Interviewer: How does a small protein grip an exposed strand edge, where backbone groups need hydrogen-bond partners and nearby side chains are a mix of oily and charged? That is the problem set by the C-terminal domain of TonB from the Gram-negative bacterium Algoriphagus.

The target sequence: MTSCSNSGSSGSEEVFLLNQLDKQPEFEGGYEQFILYISEEVKKAPEGTFDGIEDKVFIDFIIDKEGSVSHVSLKNPLPSGAAKELKSILEKCPAWAPGQMNGKPVASFQTLPIKF

The starting binder, a 78-residue miniprotein: QLVLVFFFLGSNSGEALWELVDLAEEVVENPSEESKNKLLKFMEELKKKYSPSEVRIFEKNVIYVFKVYKKEREKRKQ

Here is the predicted structure of the unmutated complex.
């Protein structure tokens, strides 16, 4: 069993994996708008923050049932400035439409692949 | 700086994603029957291992690679 918990009858929140969801979380305006958001925020970063980076990275985070991004964790090492900036970009991300199970919003675990 | 942001499903699909992206980029950079066939063969292997919904996400990522590089090539011609 993955990171999901179904023992939360006392108010604990289950976090679902993407392949367990009936409906995937959606960014307002579609995934293309999310790509644009990341691209624009990378451009706004302090000069030099991402210079010379040619890494393939995974960023884990949770989209909760209200659509807010939290628990951002980089799975690959990056220079500390770049890592901090990517985390900030995701933490400031506008709310998503949350994932769904049986027509109900649920918290879901996301892994975002980025190639520089 | 070019930054590619991909769809990703499942914790065990990361290596498959990067291999898929590498094959798609090779088709763009060195189009040939060989590079295209390698990509198609890998997609057939993914269909055997992953659910239809996961395969659709892999397909979206390939299309995304092609769209990004087509746009970059058009900029260079102008």
């Amino acid at each position: 069993m993955t990171s999901c918990s179904n023992s939360g009858s006392s108010g604990s929140e289950e976090v679902f994996l993407l392949n367990q969801l009936d409906k995937q979380p959606e960014f307002e305006g579609g995934y293309e708008q999310f790509i644009l958001y990341i691209s624009e925020e990378v451009k706004k970063a302090p000069e030099g923050t991402f210079d010379g980076i040619e890494d393939k990275v995974f960023i884990d985070f949770i989209i909760d049932k209200e659509g807010s991004v939290s628990h951002v964790s980089l799975k690959n090492p990056l220079p500390s400035g770049a890592a901090k900036e990517l985390k900030s970009i995701l933490e400031k991300c506008p709310a998503w439409a949350p994932g769904q199970m049986n027509g109900k919003p649920v918290a879901s675990f996301q892994t975002l692949p980025i190639k520089f | 700086q070019l930054v590619l942001v991909f769809f990703f499903l499942g914790s065990n699909s990361g290596e498959a994603l990067w291999e898929l992206v590498d094959l798609a980029e090779e088709v763009v950079e060195n189009p040939s029957e060989e590079s295209k066939n390698k990509l198609l063969k890998f997609m057939e292997e993914l269909k055997k291992k992953y659910s239809p919904s996961e395969v659709r996400i892999f397909e979206k990522n390939v299309i995304y690679v092609f769209k990004v590089y087509k746009k970059e090539r058009e900029k260079r011609k102008q």

Designer: Every structure and change in binding here is computed, not measured. Each round is compared with the template, the best design so far. Substituted positions are the binder's, and the residues they contact are the target's.

Interviewer: Take two loop substitutions: L to M at position 4 and G to T at position 10. L4 lies against K115, their backbones hydrogen-bonded, while G10 has no steady contact. Does the pair favour binding or disfavour it?

Designer: Favours it, in the prediction, so both enter the template. M4 keeps the same contacts, and T10 grazes L18 and N19. Threonine may steady the loop, but neither substitution can be credited alone.

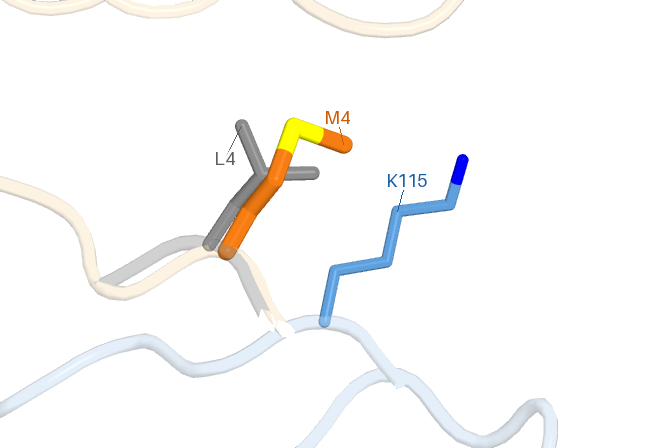
L to M at position 4 beside K115, with the old side chain gray, the new one orange and the target's residues blue. Only one of the repeated predictions is pictured each time, with dashes for its possible hydrogen bonds; the text follows the consensus of the predictions, so the two can differ.

Interviewer: F6, in that loop, rests on P113 and makes backbone hydrogen bonds to P113 and Y31. Does F to Y at position 6 help or hurt?

Designer: It is predicted to hurt. Y6 keeps those contacts and reaches K115, while binder M4 stops packing there. The two may compete for that lysine.

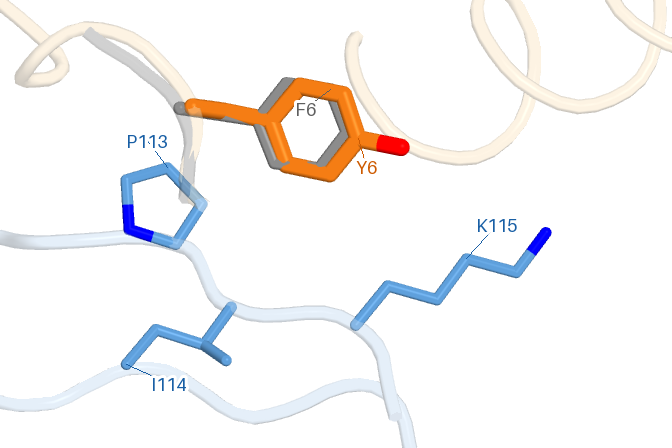
F to Y at position 6, with target P113, I114 and K115.

Interviewer: E25, on the first helix, forms a salt bridge with K115. Which way does binding move with E to D at position 25?

Designer: Downward, as modelled. The bridge survives, though the shorter side chain may reach the lysine less comfortably.

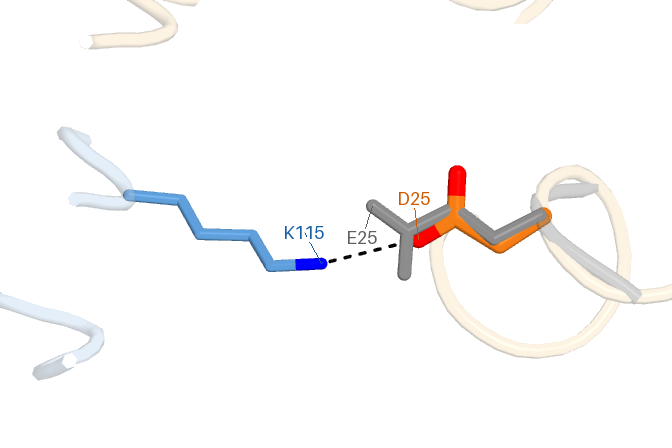
E to D at position 25, with target K115.

Interviewer: Loop residue F7 sits against Y31. F to K at position 7: gain, loss or wash?

Designer: A predicted gain, and K7 joins the template. It still lies against Y31, and binder W18 picks up I114. A flexible chain may fit here more easily than a ring.

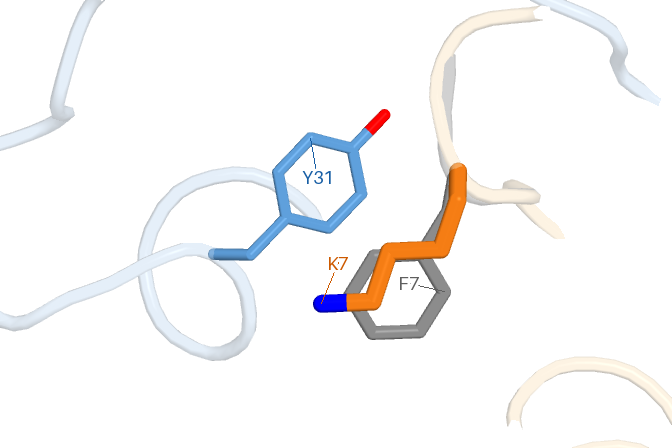
F to K at position 7, with target Y31.

Interviewer: L9, in the loop, touches F58, T111 and P113, and pairs its backbone with T111. Is binding better with L to I at position 9?

Designer: Yes, computed binding is better, and I9 is carried forward. Its contacts are the same, while binder V5 now reaches F34. Isoleucine branches close to the backbone, which probably encourages the extended shape needed to pair with a strand.

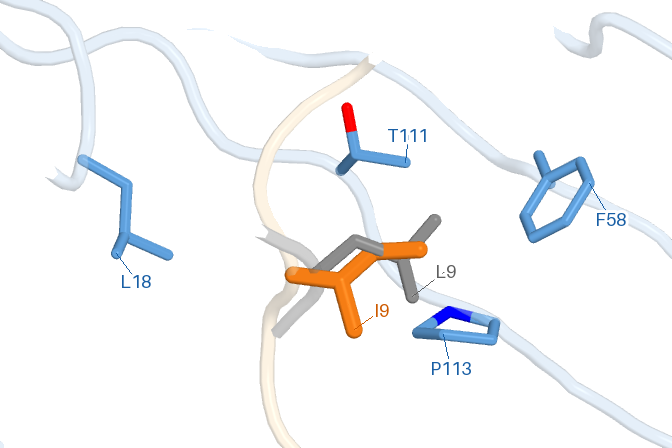
L to I at position 9, with target L18, F58, T111 and P113.

Interviewer: T10 now rests on N19, and Y64, on the third helix, on I35. What do T to S at position 10 and Y to K at position 64 do to complex formation?

Designer: It is predicted to be disfavoured. S10 only brushes L18, and K64 hardly reaches I35. Both give up packing, so either could be responsible.

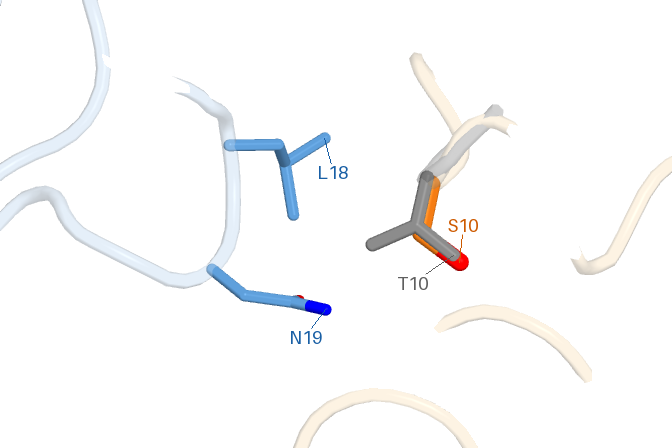
T to S at position 10, with target L18 and N19.

Interviewer: On the first helix, D22 and E25 form salt bridges with K56 and K115. Do D to A at position 22 and E to F at position 25 favour binding?

Designer: They strongly disfavour it in the model, which cannot place the binder reliably. Leaving both lysines without their partners is a plausible cause, as is the added ring.

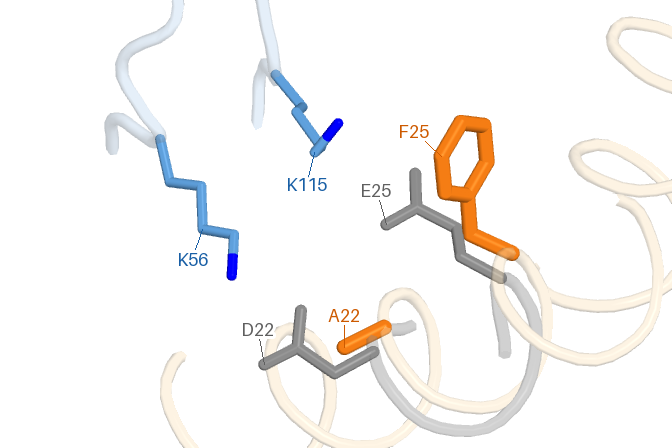
D to A at position 22 and E to F at position 25, laid onto the earlier design's pose, with target K56 and K115.

Interviewer: Loop residue F8 nestles among Y31, F61, I63, W96, Q110 and L112. Would F to Y at position 8 help?

Designer: It hurts badly, by prediction. Y8 moves over to F58, T111 and P113, and binder I9 loses F58 and its backbone bond to T111. The largely hydrophobic pocket seems not to accommodate a hydroxyl.

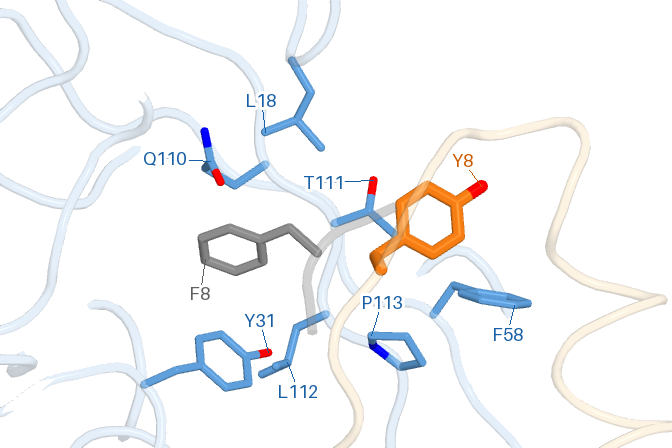
Position 8 changed from F to Y, with target residues including Y31, F58, T111 and P113.

Interviewer: K7 lies against Y31. In which direction does K to M at position 7 shift binding?

Designer: No real shift is predicted, so K7 stays. Methionine also touches Y31, suggesting that a flexible chain matters more here than charge.

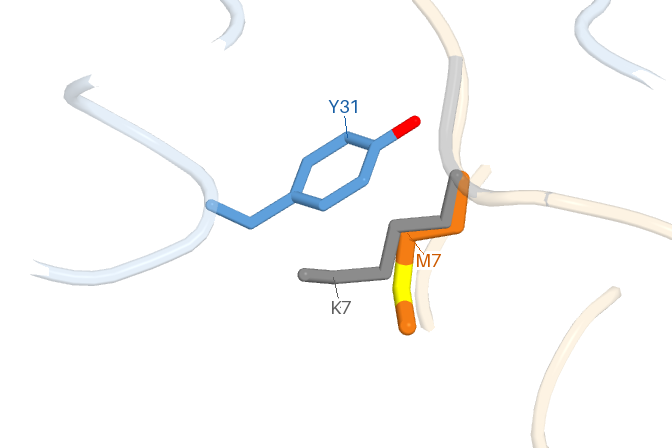
K to M at position 7, with target Y31.

Interviewer: With M4 on K115 and F8 in its pocket, try M to L at position 4 and F to Q at position 8. Gain, loss or wash?

Designer: A computed loss. L4 keeps only its backbone bond, and Q8 touches W96, T111 and L112 but misses Y31, F61, I63 and Q110. A poorly filled pocket is the likely cost, though position 4 may contribute.

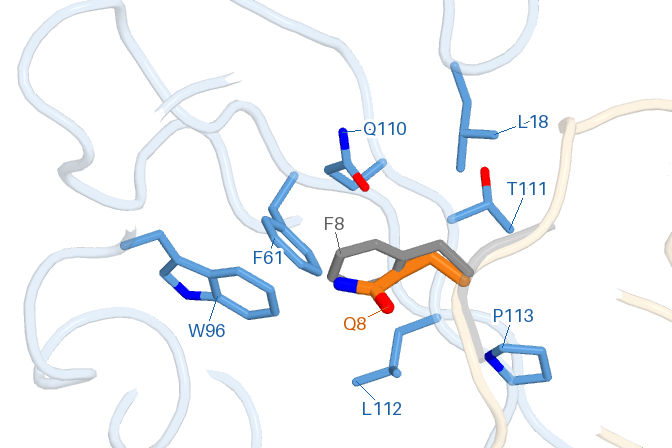
F to Q at position 8, with target residues including F61, W96, T111 and L112.

Interviewer: Back to the salt bridge between D22 and K56. Does D to N at position 22 improve binding?

Designer: No, it is predicted to be about the same, and D22 stays. Asparagine hydrogen-bonds to K56, so a neutral polar partner apparently suffices.

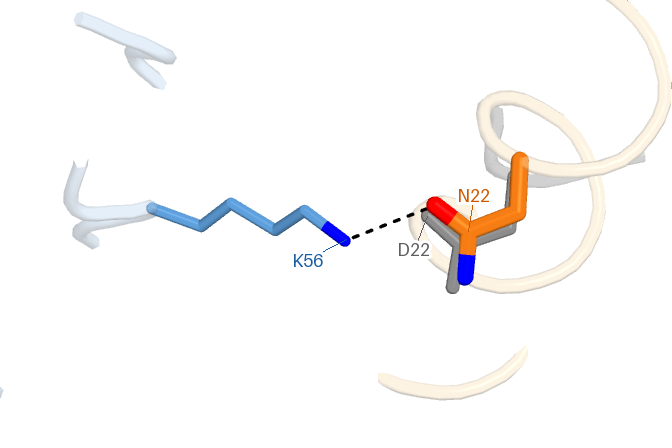
D to N at position 22, with target K56.

Interviewer: Loop residue S11 grazes T111, and binder L17, on the first helix, covers P113. How does the complex fare with S to T at position 11 and L to D at position 17?

Designer: Its formation is predicted to be strongly disfavoured. T11 still grazes T111, D17 makes no lasting contact, and binder F8 loses F61 and I63. I suspect the charge replacing a hydrophobic contact, but this round cannot separate the two.

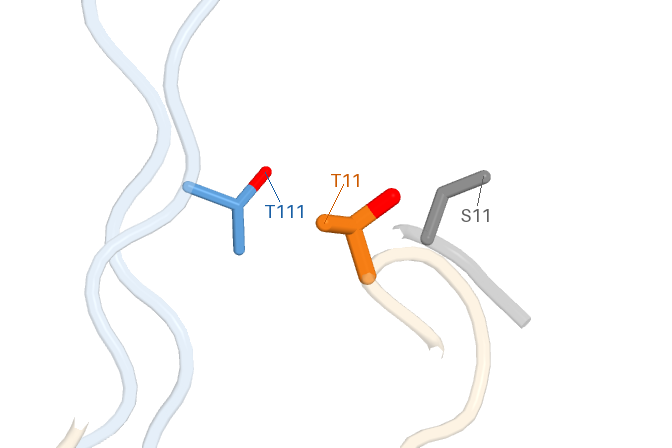
S to T at position 11, with the old binder laid onto the new pose, beside target T111.

Interviewer: I9 lies on F58, T111 and P113, its backbone bonded to T111. Is I to Y at position 9 favourable or unfavourable?

Designer: Very unfavourable, as computed. Y9 loses all of that and merely skims L18 and Q24, while binder F8 slips off F61 and I63. The ring probably doesn't fit, disturbing its neighbour too.

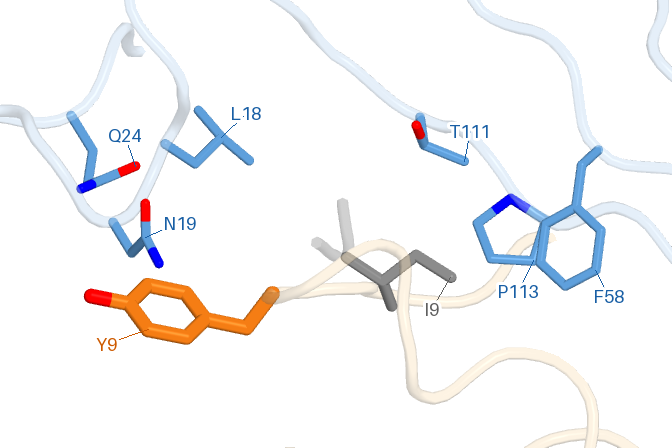
I to Y at position 9, with target residues including L18, Q24, F58 and T111.

Interviewer: M4 meets K115 through both side chain and backbone. Does M to W at position 4 help or hurt?

Designer: It is predicted to hurt greatly, and no dependable bound arrangement emerges. Tryptophan may be too bulky, but there are no contacts to confirm that.

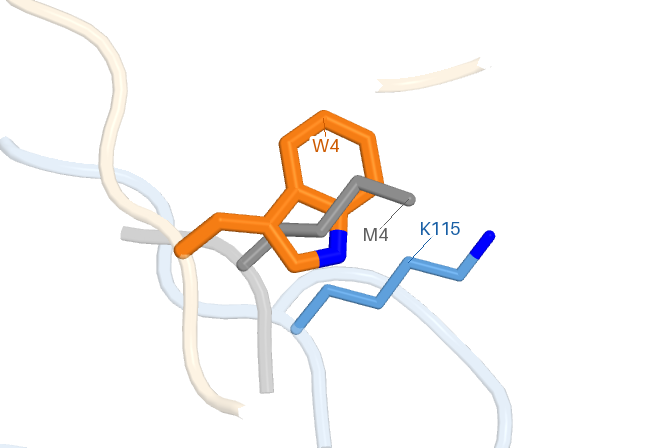
M to W at position 4, with target K115.

Interviewer: T10 touches N19. Does binding go up or down with T to M at position 10?

Designer: Neither, in the model, so T10 stays. M10 spreads over the target's L17, L18 and N19, yet the extra contact brings no evident benefit.

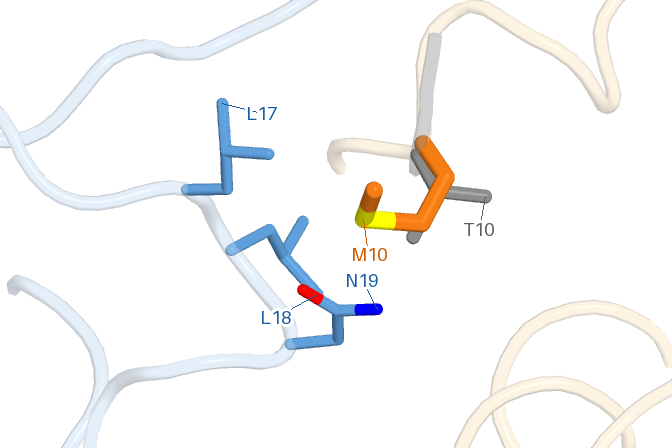
T to M at position 10, with target L17, L18 and N19.

Interviewer: Consider I9 again, on F58, T111 and P113. Is I to H at position 9 a gain, a loss or a wash?

Designer: A large predicted loss. H9 only brushes L18, the backbone bond to T111 goes, and binder F8 again leaves F61 and I63. As with tyrosine, a polar ring seems ill suited to this spot.

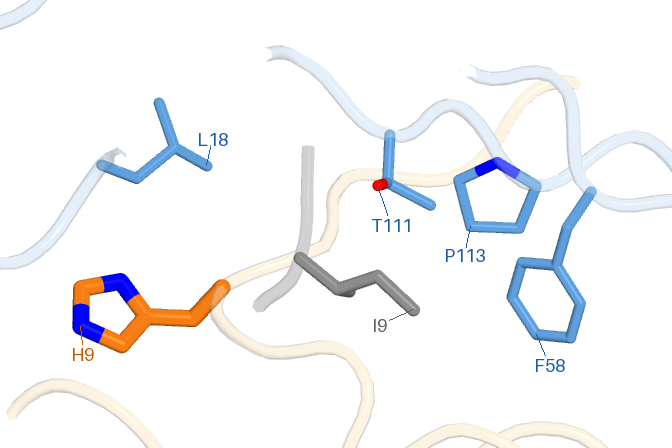
I to H at position 9, with target L18, F58, T111 and P113.

Interviewer: Which design comes out best overall?

Designer: The template carrying M4, K7, I9 and T10. It is predicted to bind far better than the starting design, with a confidently modelled interface.

Its sequence: QLVMVFKFITSNSGEALWELVDLAEEVVENPSEESKNKLLKFMEELKKKYSPSEVRIFEKNVIYVFKVYKKEREKRKQ

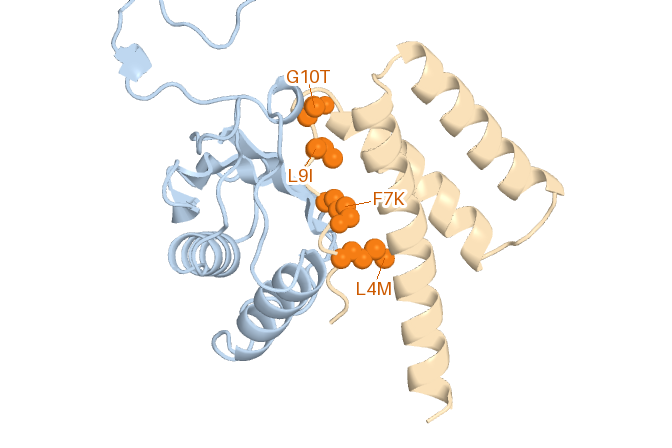
The whole final complex, with the target pale blue, the binder pale orange and side chains that differ from the start as orange spheres.

Interviewer: So what does this target want from a binder?

Designer: The predictions favour an extended loop whose positions 4, 6 and 9 pair their backbones with the target's K115, P113 and T111. They favour phenylalanine at 8, filling the hydrophobic pocket, isoleucine beside it at 9, phenylalanine at 6 and a flexible chain at 7. From the binder's first helix, they favour glutamate at 25 facing K115 and a polar partner at 22 for K56. L17 and W18 cover the target's P113 and Y64 meets its I35, though none is tested alone.

They argue against tyrosine at 6 or 8, polar rings at 9, tryptophan at 4, and making both 22 and 25 nonpolar.